The binder covers a largely helical surface of a Staphylococcaceae tail assembly chaperone, where nonpolar side chains lie among polar and charged ones and a few loop residues complete the site. It is a 63-residue minibinder that meets this surface with its first and third helices.

Target sequence: MKITLKNKEYELDLDIGFAIALDEKYSMKQSMGGYTEIEFGVGVASVFPKLTVADLRGIVDFFDAALQDVKTASYTKKDLQKAVSDKAKDLGGVQKLAHACIEELQTVGLYDHILNPQMNEENQNPEES

Starting binder sequence: SFVRRYMRYMRRYAERLARSRSRRKVRLARRALRLLDADPDADDLASLKRIVGLVVRAIEASD

The predicted pose of the binder on its target:
């Protein structure tokens, strides 16, 4: 998926750098003695539920992280918010934009275990009726 | 329906958060699970938004 910022088109990058950028935004490190949530991917785990309900702040965070390799000196937060709004209008609304973002996450294939935690447990099928 | 699929994801998140040592995360997660159990056939966006709000608050809770 592409987004236009200040009359230039940029391709979204949803690779490892995206996940790290989101982890920094959603720094939810918990010191619990044990390890109950994986520190890597906390950002993706936080933004995905927001996308499922078309939360505008979640959508903006998604694009901001997906563009983190773009020179930030070339655009402001206002520029990004306008670009997100314009993209939503082009796709027919904020809900359709949010679904497109979810599809991109699923297509990348790096985050399936975060998007569906039960998938990782299906390989160890317990005997339950 | 995508709403039902997203509800299943939110239940898994809430179940994991209910095992947290943080009382605040557990309280919010248990509230989300109660809403999910009260209407397990819910398939409307408003119901999903209520569940997601609790799950996000639980994820972001700091203590």
């Amino acid at each position: 998926m592409k987004i236009t910022l200040k009359n230039k088109e940029y391709e979204l990058d949803l690779d490892i750098g995206f996940a790290i950028a989101l982890d920094e935004k959603y720094s939810m490190k918990q010191s619990m003695g044990g390890y109950t949530e994986i520190e890597f991917g906390v950002g993706v785990a936080s933004v995905f539920p927001k996308l499922t309900v078309a939360d505008l702040r979640g959508i903006v965070d998604f694009f901001d992280a997906a563009l983190q390799d773009v020179k930030t000196a070339s655009y402001t937060k206002k520029d990004l918010q306008k670009a997100v709004s314009d993209k939503a209008k082009d796709l027919g609304g904020v809900q359709k934009l949010a679904h497109a973002c979810i599809e991109e996450l699923q297509t990348v294939g790096l985050y399936d275990h975060i998007l569906n935690p039960q998938m990782n447990e299906e390989n160890q099928n317990p005997e339950e009726s | 329906s995508f709403v039902r699929r997203y509800m299943r994801y939110m239940r898994r998140y809430a179940e994991r958060l209910a095992r947290s040592r943080s009382r605040r995360k557990v309280r919010l997660a248990r509230r989300a699970l109660r809403l999910l159990d009260a209407d397990p056939d819910a398939d409307d966006l408003a119901s999903l938004k209520r569940i997601v709000g609790l799950v996000v608050r639980a994820i972001e809770a700091s203590d």

All structures and effects described here come from computation, not from experiment. Each variant is built on the best design so far, called the template, and is compared with it. Changes are always in the binder, and target residues are marked as such.

Problem: In helix 1, Y13 rests against target A45 and P49 and hydrogen-bonds to the backbone of target I114. What does Y13W do?

Solution: It is predicted to be helpful, and W13 enters the template. The tryptophan keeps the backbone bond and lies against target A45, I114 and P117. The pose shifts, bringing binder R12 into a hydrogen bond with target N116 and binder E60 against target S46. The larger ring probably covers more nonpolar surface while still supplying a hydrogen-bond donor.

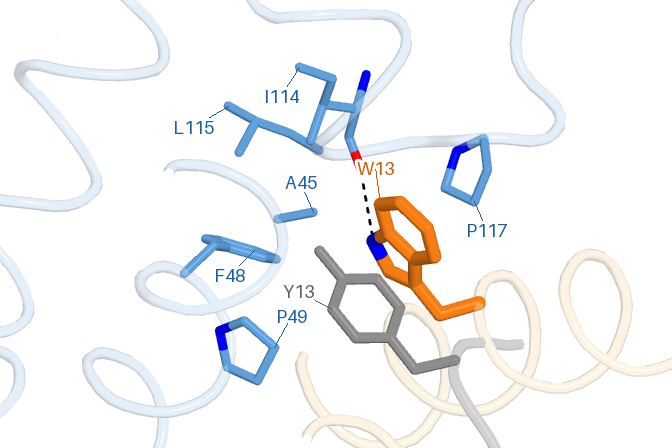
Y13W near target A45, P49, I114 and P117, with the old side chain gray, the new one orange and target residues blue. Each close-up shows one of several predicted models, with close polar atoms joined by dashes; the text follows the consensus of the predictions, so the two can differ.

Problem: Neither R8 in helix 1 nor D63 at the binder's end has a steady partner on the target. How does R8G/D63A fare?

Solution: The pair is predicted to be very harmful, and the binder can no longer be placed reliably. Glycine may destabilize helix 1, but its effect cannot be separated from that of D63A.

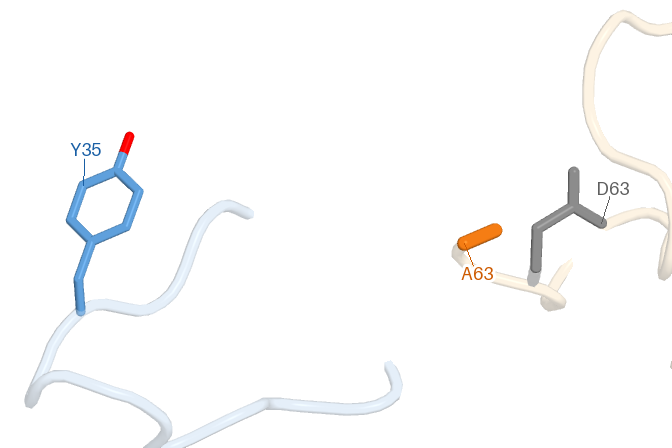
D63A, shown with target Y35.

Problem: Y9, in helix 1, touches target F48 and N116. What follows from Y9I?

Solution: This variant is a far better predicted binder and becomes the template. I9 keeps only the contact with target F48. Elsewhere, binder W13 reaches target I38, and binder R12 stops leaning on target N116. A compact nonpolar side chain may suit the surface beside target F48 better than a long phenol, though the contacts hardly explain so large a gain.

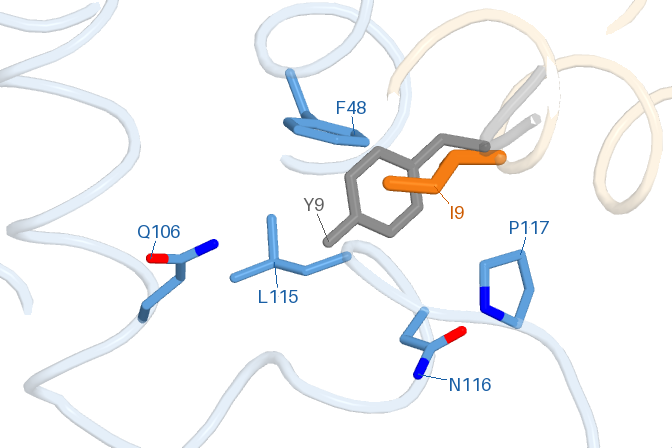
Y9I beside target F48, N116 and P117.

Problem: L48, in helix 3, sits against target V53. What is the effect of L48F?

Solution: It is predicted to weaken binding sharply. No dependable arrangement of the complex emerges, perhaps because a rigid ring fits poorly in the space that leucine occupies.

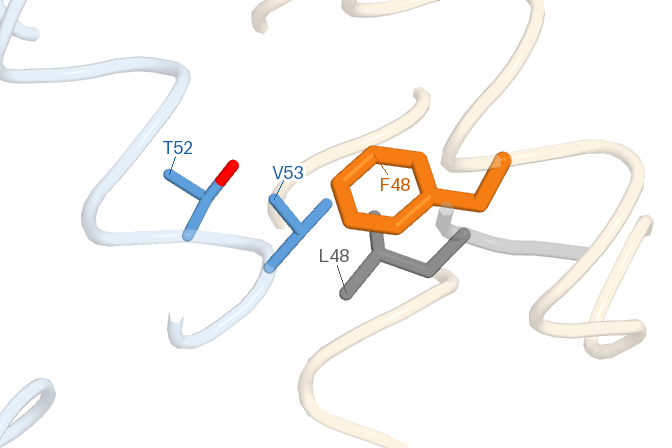
L48F with target T52 and V53.

Problem: R21 lies in a binder loop and touches target Y35. How does R21M compare?

Solution: It is a much poorer predicted binder, with an uncertain position on the target. Methionine is also long but carries no charge, so the loop may prefer a charged or polar residue here.

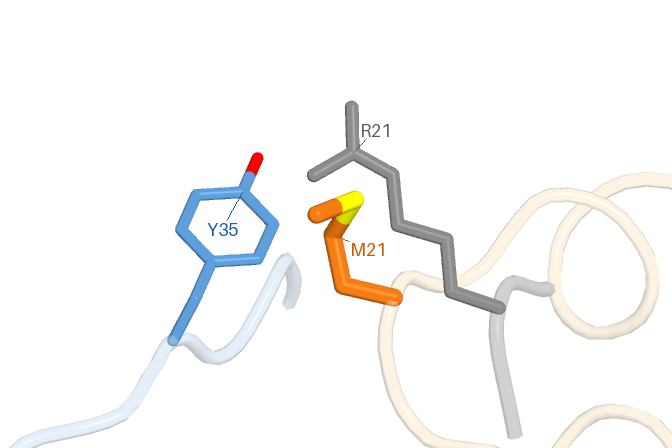
R21M next to target Y35.

Problem: Y6, in helix 1, nestles against target T52, H99 and I102. What happens when Y6F removes its hydroxyl?

Solution: The change is predicted to be strongly deleterious, and the model cannot settle the binder on the target. Since the ring is retained, the hydroxyl appears to matter, plausibly through a polar interaction with the target's nearby threonine or histidine.

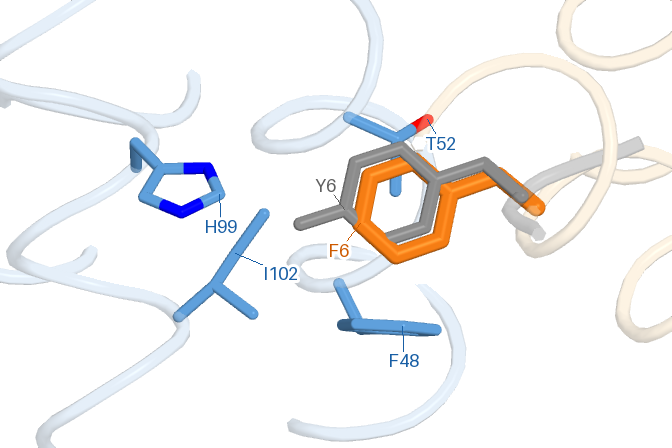
Y6F among target F48, T52, H99 and I102.

Problem: V52, in helix 3, meets target P49 and V53. What comes of V52W?

Solution: Predicted binding is far weaker, and the geometry of the complex becomes unreliable. Valine probably fits a tight gap where tryptophan would hold the helices apart.

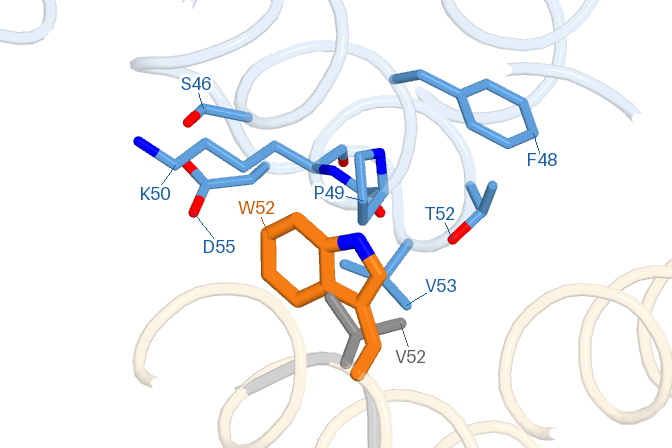
V52W laid onto the template's pose, near target P49, K50 and V53.

Problem: L45, also in helix 3, touches target V53. Does L45M make a difference?

Solution: It is predicted to be about neutral, so the template keeps leucine. Methionine makes the same contact, while binder I9 gains target P117 and binder R12 no longer rests on target Q118. Either nonpolar side chain seems adequate here.

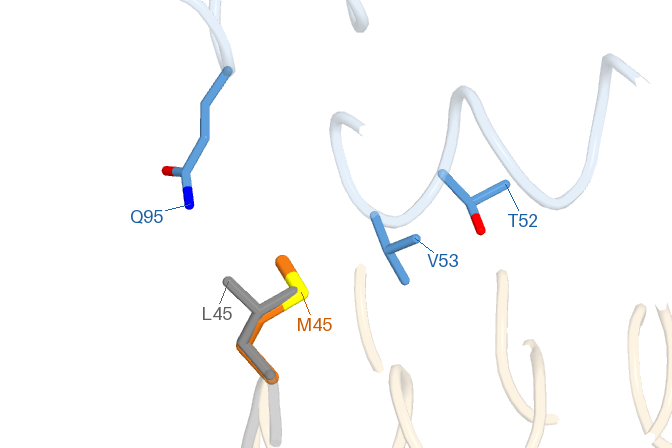
L45M with target T52, V53 and Q95.

Problem: R12, in helix 1, lies along target P117 and Q118 and hydrogen-bonds to the latter. What does R12F bring?

Solution: It is predicted to be very harmful, leaving no trustworthy placement. Phenylalanine can supply neither the hydrogen bond nor the charge, which may matter at this partly polar stretch of the target.

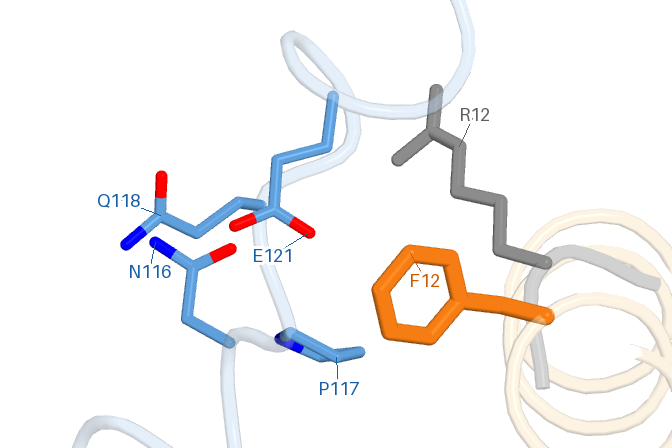
R12F near target N116, P117, Q118 and E121.

Problem: M10, in helix 1, contacts target F48 and P49. How does M10F perform?

Solution: The variant is a much poorer predicted binder, although F10 keeps both contacts and adds target T52. Binder I9 gains target P117 and binder L48 gains target T52, but binder Y6 trades target I102 for F48, and binder R12 eases away from target Q118. The stiff ring may displace neighbors that flexible methionine accommodates. Added contacts need not mean a better fit.

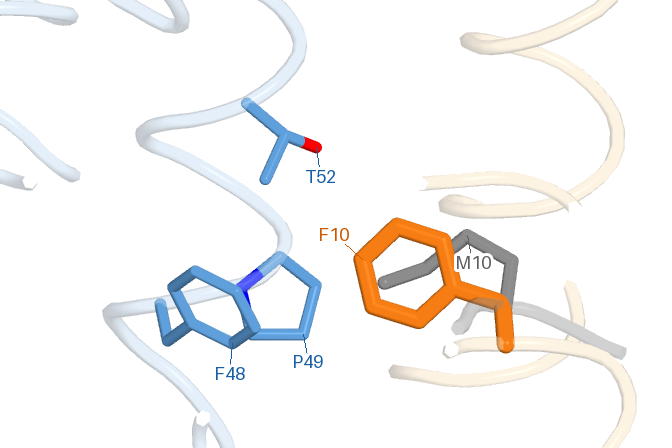
M10F beside target F48, P49 and T52.

Problem: W13 touches target I38, A45, I114 and P117 and bonds to the I114 backbone, while binder V52 meets target P49 and V53. What is the result of W13F/V52F?

Solution: Together the changes are predicted to weaken binding greatly, and the complex is poorly defined. F13 lacks a side-chain hydrogen-bond donor, and F52 may crowd its site as tryptophan seems to. Either or both could be responsible.

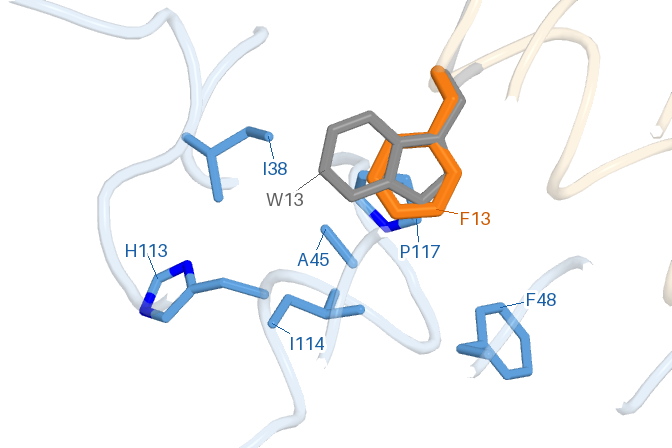
W13F laid onto the template's pose, near target I38, A45, I114 and P117.

Problem: R5, in helix 1, only grazes target Q106. What does R5N do?

Solution: It is predicted to be strongly deleterious. N5 has no lasting target contact, and binder E60 loses its contact with target S46. These small differences do not explain the outcome, though asparagine's low preference for helices may contribute, as may the lost charge.

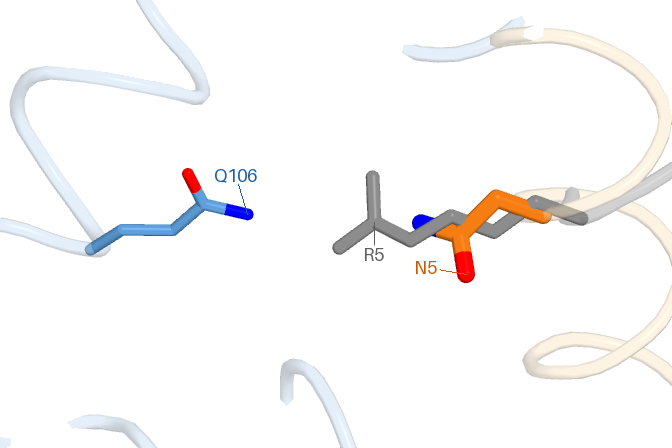
R5N with target Q106.

Problem: Y6 lies against target T52, H99 and I102, and binder R16, further along helix 1, brushes target E37, I38 and H113. How does Y6T/R16T fare?

Solution: This is a far poorer predicted binder, with no clear seat on the target. Losing the tyrosine is a plausible cause given Y6F, but the share of R16T is unknown.

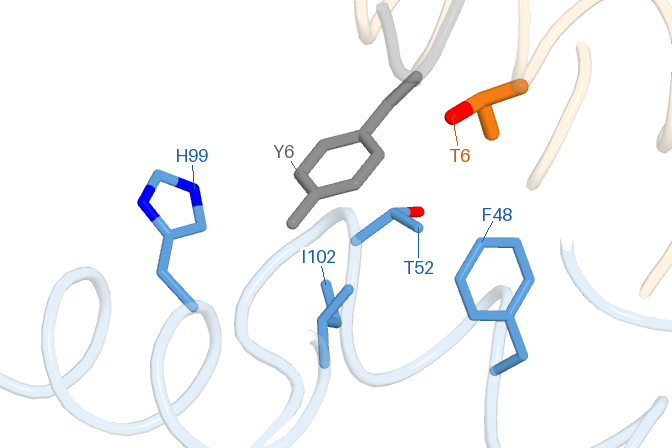
Y6T among target F48, T52, H99 and I102.

Problem: Near the start of helix 1, F2 touches target Q95 and H99, and binder R5 skims target Q106. What follows from F2K/R5K?

Solution: The pair is predicted to be beneficial, and both lysines join the template. K2 keeps the contact with target H99 but not Q95, and K5 still skims target Q106. Binder I9 gains target P117, binder L48 gains target T52, and binder M10 loses target F48. Lysine may suit the polar surroundings of position 2 better than phenylalanine, but neither change can be credited alone.

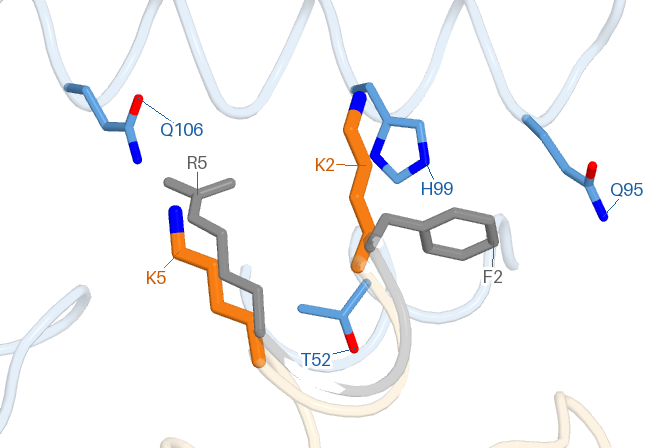
F2K/R5K near target Q95, H99 and Q106.

Problem: L48 now touches both target T52 and V53. What is the effect of L48Y?

Solution: It is predicted to weaken binding markedly. Y48 keeps both contacts and even hydrogen-bonds to target T52. However, binder K2 loses target H99, binder L45 loses target V53, and binder Y6 moves from target I102 to F48. As with L48F, an aromatic ring seems too bulky here, and the new bond apparently does not compensate.

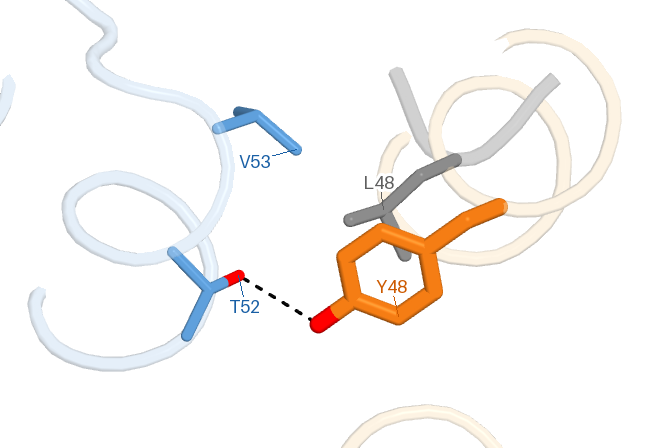
L48Y with target T52 and V53.

Problem: In this template, Y6 touches target T52, H99 and I102 and hydrogen-bonds to that histidine, while binder L48 meets target T52 and V53. How does Y6F/L48V compare?

Solution: The combination is predicted to be very harmful, and the binder's position is left in doubt. F6 cannot form the bond to target H99, which fits the result for Y6F alone. Whether the shorter V48 adds to the damage is unresolved.

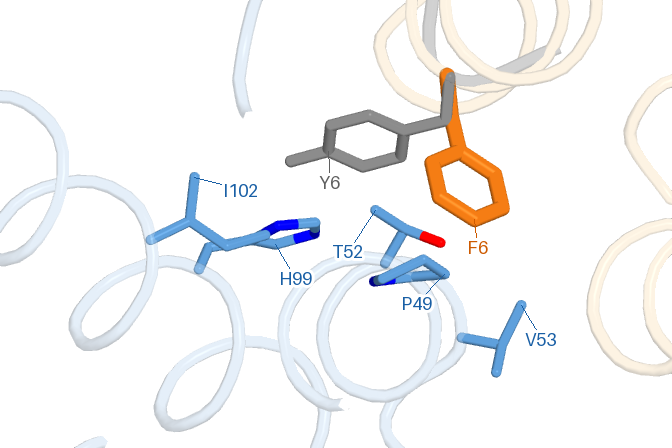
Y6F laid onto the template's pose, near target T52, H99 and I102.

Problem: The loop residue R21 has no steady target contact in the current template. What comes of R21L?

Solution: A much poorer predicted binder results. L21 has no steady partner either, so contacts do not explain the drop. Taken with R21M, it suggests that a nonpolar residue disturbs the loop or removes a useful charge.

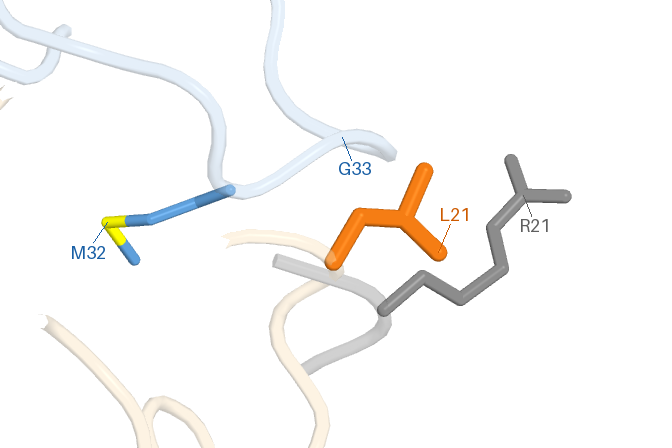
R21L, shown with target M32 and G33.

The best design overall carries F2K/R5K/Y9I/Y13W. It is a far better predicted binder than the start, and its interface is modelled with confidence.

Final binder sequence: SKVRKYMRIMRRWAERLARSRSRRKVRLARRALRLLDADPDADDLASLKRIVGLVVRAIEASD

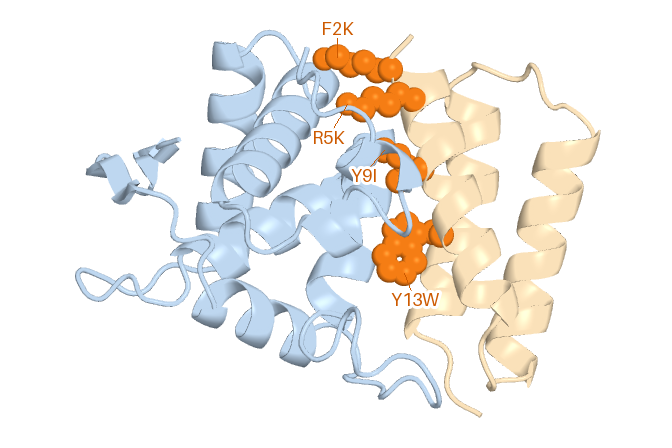
The final complex, with the target pale blue, the binder pale orange and side chains that differ from the start as orange spheres.

On helix 1, the predictions favor aromatic side chains that can also hydrogen-bond: tyrosine at position 6 for target H99, and tryptophan at 13 for the backbone of target I114 and the nonpolar surface around it. Between them, they favor nonpolar residues without rings, with isoleucine at 9 against target F48 and P117 and methionine at 10 against target P49. Arginine is preferred to phenylalanine at 12, beside target P117, and lysines at 2 and 5 are favored as a pair.

On helix 3, the predictions favor modest aliphatic side chains around target P49, T52 and V53: leucine or methionine at 45, leucine at 48 and valine at 52. Binder K49, V56, I59 and E60 complete this face, with E60 hydrogen-bonding to target S46, though no variant tests them.

The predictions argue against aromatic rings at binder positions 10, 48 and 52, against removing the hydroxyl at 6, and against nonpolar replacements for R21. More tentatively, they disfavor poor helix formers such as glycine and asparagine in helix 1, even at positions that have little contact with the target.